The target is an archaeal cob(I)yrinic acid a,c-diamide adenosyltransferase from Archaeoglobi, possibly one domain of it. The binder is a nanobody, addressing a mostly helical site that mixes acidic and hydrophobic side chains.

Target sequence: MKPGWTRTLLGEAFKDSLVVECVGVVDEANAFVGVAKVFAKKEEVRKTLKEVQKRLFRVCEEFAMGRKVTEKELEWINSEIEKLESEVPKMKSFVILEKDPATAFLSAARAVVRRAERRAFTLYRNGFVSETSVEWLNRLSYLLYLLTLKEGEEFEEVHF

Starting nanobody: QVQLVETGGGLVQAGGSLRLSCVASGGTFSLYRMGWFRQAPGKERDFVAGIRVSDGSTYYQDSVKGRFTISRDNAKNTVYLQMNSLKPEDTAVYYCKALNLRGGVPDLGLYVWGRGTLVTVSS

Computed backbone of the complex, before any changes:
Amino acid sequence: MKPGWTRTLLGEAFKDSLVVECVGVVDEANAFVGVAKVFAKKEEVRKTLKEVQKRLFRVCEEFAMGRKVTEKELEWINSEIEKLESEVPKMKSFVILEKDPATAFLSAARAVVRRAERRAFTLYRNGFVSETSVEWLNRLSYLLYLLTLKEGEEFEEVHF
Amino acid sequence: QVQLVETGGGLVQAGGSLRLSCVASGGTFSLYRMGWFRQAPGKERDFVAGIRVSDGSTYYQDSVKGRFTISRDNAKNTVYLQMNSLKPEDTAVYYCKALNLRGGVPDLGLYVWGRGTLVTVSS
């Protein structure tokens, strides 16, 4: 490839590949959230998971379509986190979170969201997306952890 | 498969106006998130304007606010970009992009680019 000519074409192909990868991981996370929602027994958890799926769409509008995530999106997720923090037990040891299909798929969704956050951070580092969108995904992984605690009642402690 | 066809590019003098059209086919138009991007020679492809087809809400890059208007015609499955007060720095290939959403759960792996239409703004 000739220098200069291919740099711009490679830059667009590179950006597209990073966007496609990030959107794909978010789509995967959304699917696991959906499964967890179907299995969740607590109505509050189901309602919050449905709203999470809608807001994952909103975040993808930034990645794919350029609609920047704003403080409004952060306000919603931080408010949900604050509410749940007041309602769930504080863990003092390592615990196994997975006890049923809902908690298992919530934990799977959380892991995939953490992978999506890493992909989004790469987009951010390259100047392609906002820091706010990465922060929103970071807060989502914590929200999913809190929803796992809310959905489950007893957890198996693990001593290392 | 979603397909996009852009038309309306051309040569125009600074201060002039031009309207781009993007006709979408394949899938349900009301579920699309659509937008215009542009790529000047030697530059990266940049966002210009976007529209959520379902409710018509719009959003714009700061450099085009007040000059450019994105709109839709659901009967024609078409999104428009009205470009007014054109400047030489608006010279670029303009691409239409669509994200196809399905039934309240988006198809995140299904977005598509158009082939682009050239806009040249002479001083």

Numbering is sequential along each chain, not by an antibody scheme. The site includes target Glu12, Asp16, Val19 and Val20, and a second stretch from Phe57 through Glu61, Ala64 and Met65 to loop residues Gly66 and Arg67. All structures and effects come from computer prediction, with nothing measured in a lab. Each candidate carries nanobody substitutions made on the running best, initially the starting design.

## Positions 108 and 111

What do Leu108Pro and Tyr111Asp do together in CDR3? The pair is predicted to be strongly deleterious. Leu108 originally rests against target Asp27, and Tyr111 against target Val19 and Val20, but this candidate cannot be placed reliably. Proline may constrain the loop, and aspartate may suit the valines poorly, though neither can be blamed alone.

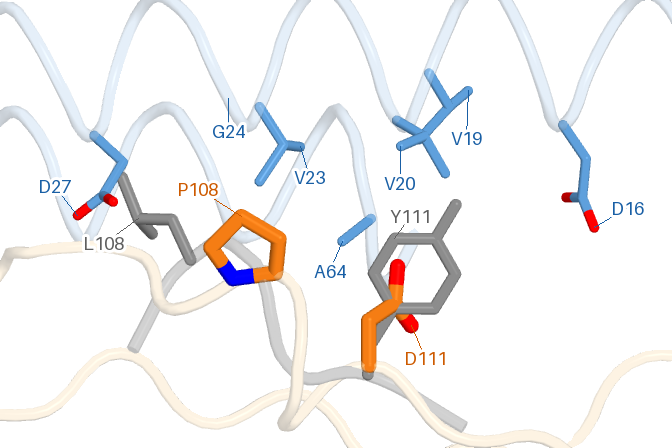
Leu108Pro and Tyr111Asp are overlaid on the earlier pose near target Val19, Val20 and Asp27, with old side chains gray, new ones orange and target residues blue. Here and below, any dashes link polar atoms that lie close in one sampled model; the discussion ignores those that don't recur across predictions.

## Position 108

How does Leu108Ile fare? It is predicted to be neutral. Isoleucine keeps the contact with target Asp27 and also reaches target Phe57, but the similarly sized hydrophobe brings no net gain. The starting design stays.

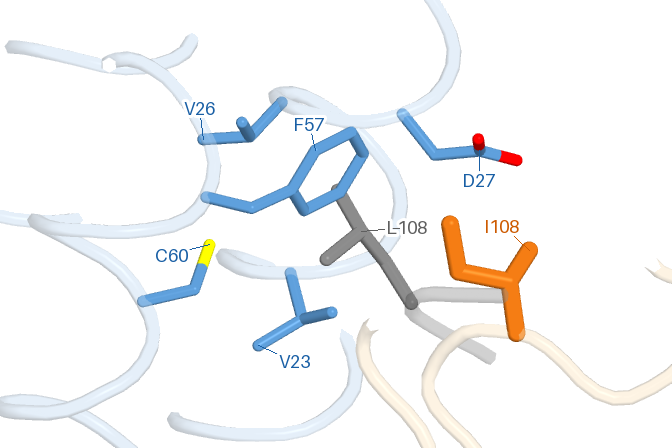
Leu108Ile is shown with target Asp27 and Phe57.

## Position 33

What follows from Arg33Tyr in CDR1? The substitution is predicted to be beneficial and is carried forward. Arginine's salt bridge to target Glu61 goes, while tyrosine lies against both Glu61 and target Met65. Neighboring nanobody Tyr32 gains contact with target Phe57 and a hydrogen bond to Glu61. In this setting, broader packing may outweigh the lost charge pair.

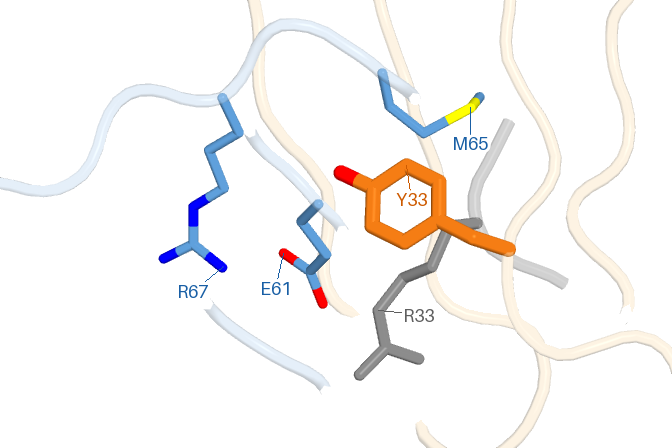
Arg33Tyr is shown with target Glu61 and Met65.

## Position 97

Does Lys97Arg in CDR3 matter? Yes, it is predicted to be strongly deleterious, despite preserving the charge. Lysine donates a hydrogen bond to the backbone of target Ala64. Arginine still touches target Met65 but trades that bond for a salt bridge to target Asp16, and several contacts elsewhere disappear. The backbone bond may be important for seating the nanobody.

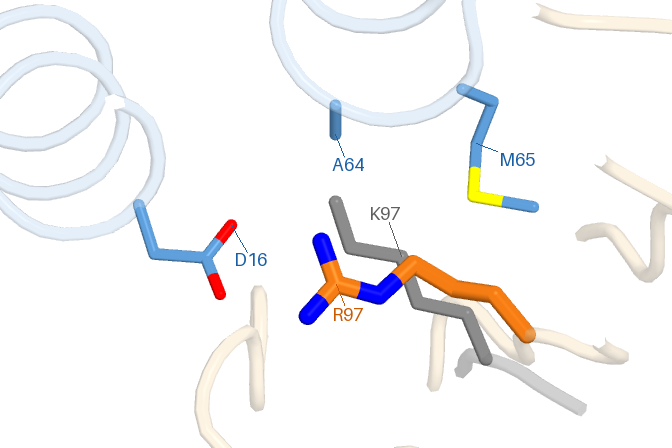
Lys97Arg is shown with target Asp16, Ala64 and Met65.

## Positions 59 and 105

What about Tyr59Trp in CDR2 with Val105Leu in CDR3? Together they are predicted to be beneficial, and both join the running best. Tryptophan keeps tyrosine's contact with target Arg67 and adds a hydrogen bond to the backbone of target Met65. Leucine reaches target Asp27, where valine has no stable partner. The pose moves, with nanobody Tyr33 gaining a hydrogen bond to target Glu61 and Tyr32 losing its contacts. This candidate cannot apportion the credit.

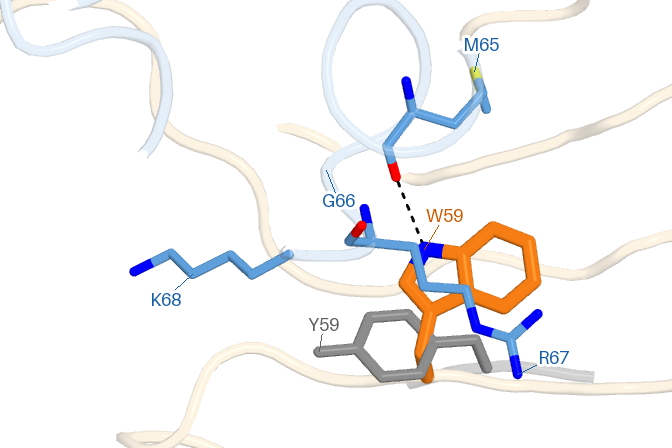
Tyr59Trp is shown with target Met65 and Arg67.

## Position 59

What happens with the reversal Trp59Tyr, leaving Leu105 in place? The prediction is strongly deleterious, so tryptophan stays. Tyrosine touches target Met65 and Arg67 but lacks the backbone hydrogen bond. The nanobody shifts, and its Tyr33 and Lys97 lose contact with Met65. This isolates Trp59 as important, plausibly because its indole NH anchors the end of the target helix.

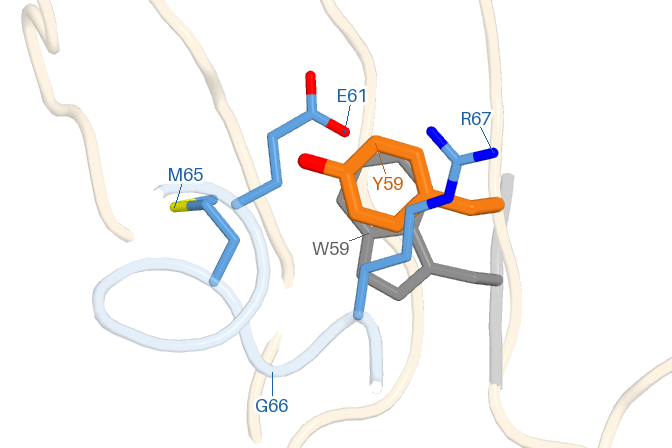
Trp59Tyr is shown with target Met65, Gly66 and Arg67.

## Position 105

How does Leu105Arg compare? It is predicted to be neutral and is not kept. A salt bridge to target Asp27 replaces simple packing, perhaps gaining little because both charges must shed water to pair.

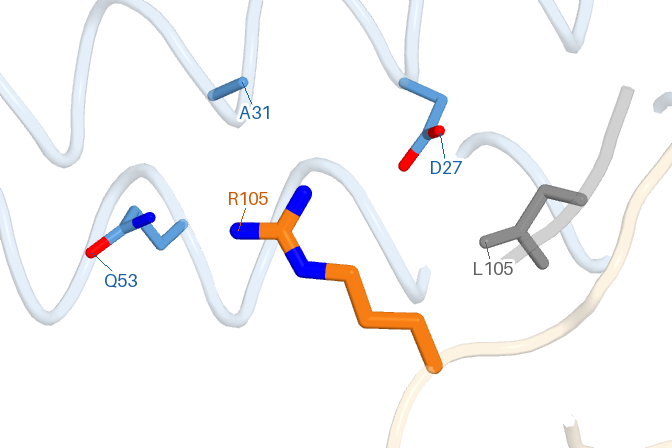
Leu105Arg is shown near target Asp27, with the old binder overlaid on the new pose.

## Position 34

What is the effect of Met34Val in CDR1? The predicted effect is neutral, and methionine remains. Either residue only grazes target Met65, so the interface probably depends little on this side chain.

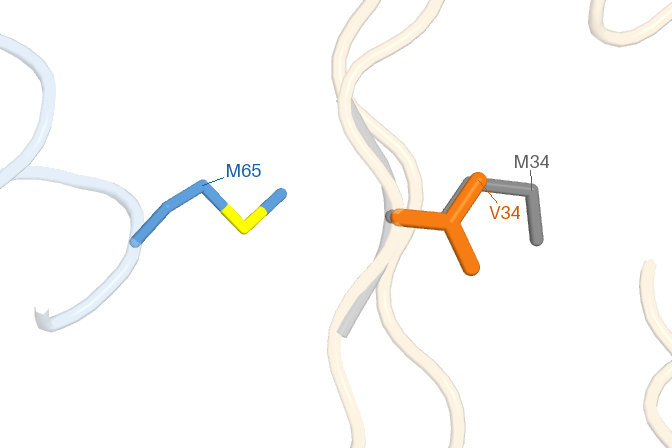
Met34Val is shown with target Met65.

## Position 106

Does Pro106Gln in CDR3 make a difference? It is predicted to be neutral. Glutamine turns a glancing contact with target Asp27 into a hydrogen bond, which may merely replace bonds to water. The running best is unchanged.

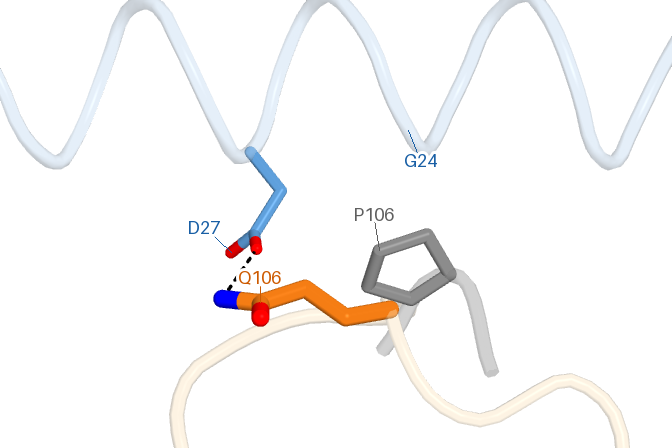
Pro106Gln is shown with target Gly24 and Asp27.

## Position 99

What does Leu99Tyr do in CDR3? This substitution is also predicted to be neutral, so leucine stays. Both side chains cover target Ala64 and Met65, suggesting room for a ring but no reward for it.

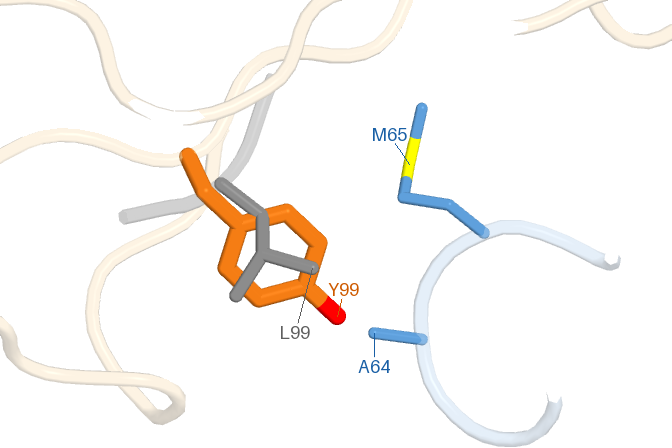
Leu99Tyr is shown with target Ala64 and Met65.

## Position 106 again

And Pro106Arg? The prediction is neutral, leaving proline in place. Like proline, arginine only brushes target Asp27, and no salt bridge forms despite their opposite charges.

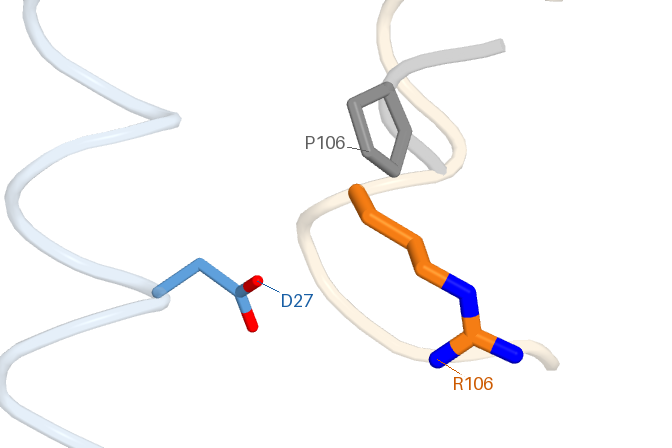
Pro106Arg is shown near target Asp27, with the old binder overlaid on the new pose.

## Position 97 again

How does Lys97Trp turn out? It is predicted to be strongly deleterious and is discarded. Lysine's contacts with target Ala64 and Met65 give way to a complex with no dependable pose. As with arginine, a bulkier end group seems unable to reproduce the fit of lysine's slender chain and amine.

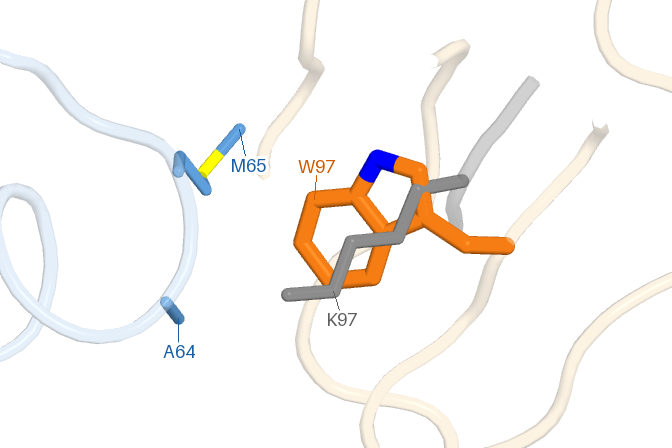
Lys97Trp is shown with target Ala64 and Met65.

## Positions 33 and 99

What comes of pairing Tyr33Arg with Leu99Met? The combination is predicted to be neutral and is not adopted. Arginine swaps tyrosine's hydrogen bond to target Glu61 for a salt bridge and retains contact with target Met65. Methionine covers target Ala64 and Met65 as leucine does. Tyrosine's earlier advantage may depend on context, although the paired change could mask it.

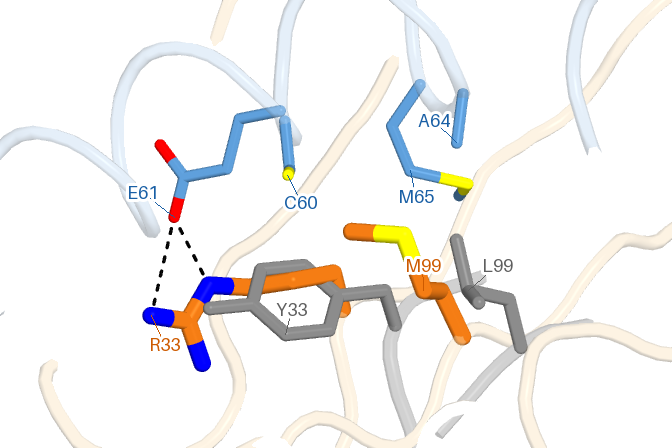
Tyr33Arg and Leu99Met are shown with target Glu61, Ala64 and Met65.

## Position 111

What does Tyr111Phe bring? It is predicted to be beneficial and enters the running best. Removing the hydroxyl costs a hydrogen bond to the backbone of target Asp16, and the ring now lies against Asp16 and Val20 instead of Val19 and Val20. Nanobody Leu110 gains contact with target Val20 and Val23, and Trp59 with target Met65. A nonpolar ring may let CDR3 settle better on the valines.

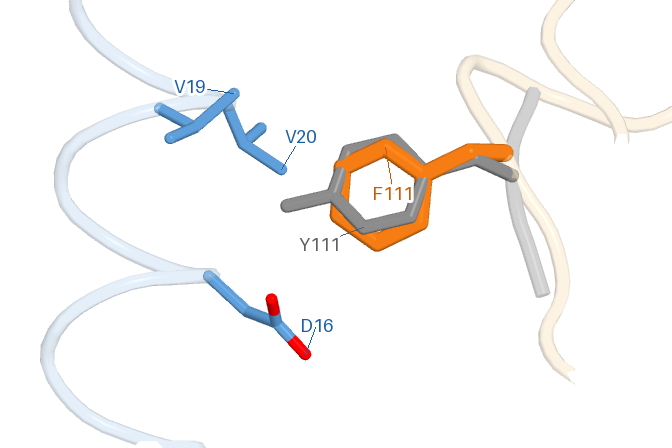
Tyr111Phe is shown with target Asp16, Val19 and Val20.

## Positions 35 and 99

What results from Gly35Leu in CDR1 plus Leu99Phe? This candidate is predicted to be strongly deleterious and is dropped. Leucine presses on target Met65, which glycine scarcely meets, while phenylalanine keeps only target Ala64. The pose changes: nanobody Phe37 loses Met65, and Arg45 loses its backbone hydrogen bond to target Glu12. Since tyrosine is tolerated at 99, crowding at 35 is the likelier cause, but it is not tested alone.

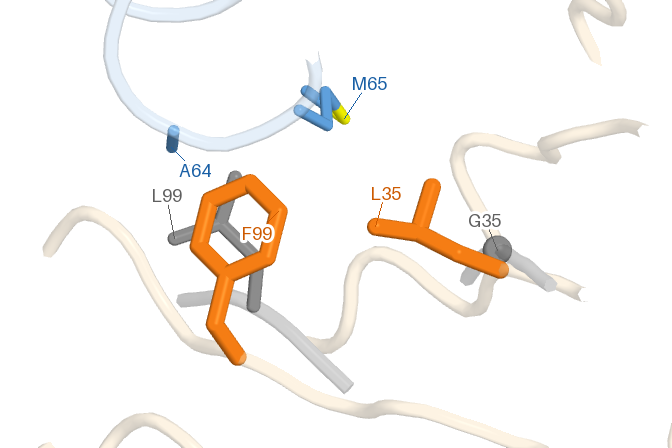
Gly35Leu and Leu99Phe are shown with target Ala64 and Met65.

## The overall best

The best design carries Arg33Tyr, Tyr59Trp, Val105Leu and Tyr111Phe. It is predicted to be far better than the start, with a confidently modelled interface.

Its sequence: QVQLVETGGGLVQAGGSLRLSCVASGGTFSLYYMGWFRQAPGKERDFVAGIRVSDGSTWYQDSVKGRFTISRDNAKNTVYLQMNSLKPEDTAVYYCKALNLRGGLPDLGLFVWGRGTLVTVSS

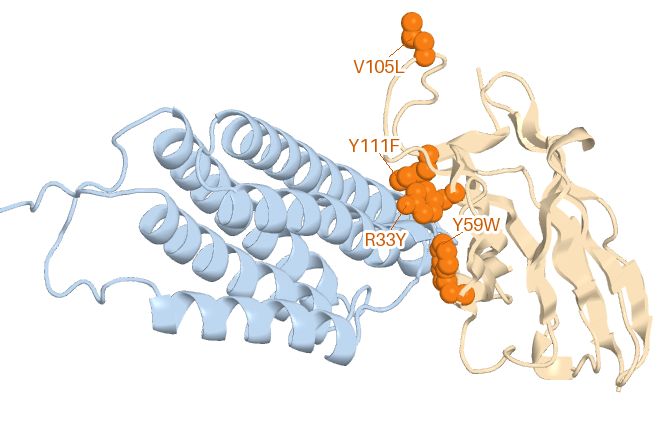
The final complex has the target in pale blue, the binder in pale orange and the side chains that differ from the start as orange spheres.

## What the target wants

The predictions favor enclosing target Met65 with nanobody Phe37, Phe47, Trp59, Lys97 and Leu99. Tryptophan at 59 and lysine at 97 appear especially important, each bonding to the target backbone there. Position 99 accepts several largely hydrophobic side chains. Target Glu61 pairs with nanobody Arg52 and Tyr33, though arginine can also serve at 33. The target's Val20 and Val23 patch favors nonpolar partners, Leu110 and Phe111, while framework Arg45 and Trp113 hydrogen-bond to target Glu12 and Asp16.

New polar contacts to target Asp27 bring no predicted gain. The predictions argue against replacing Lys97, returning Trp59 to tyrosine, combining Pro108 with Asp111, or adding bulk at 35 and 99 together.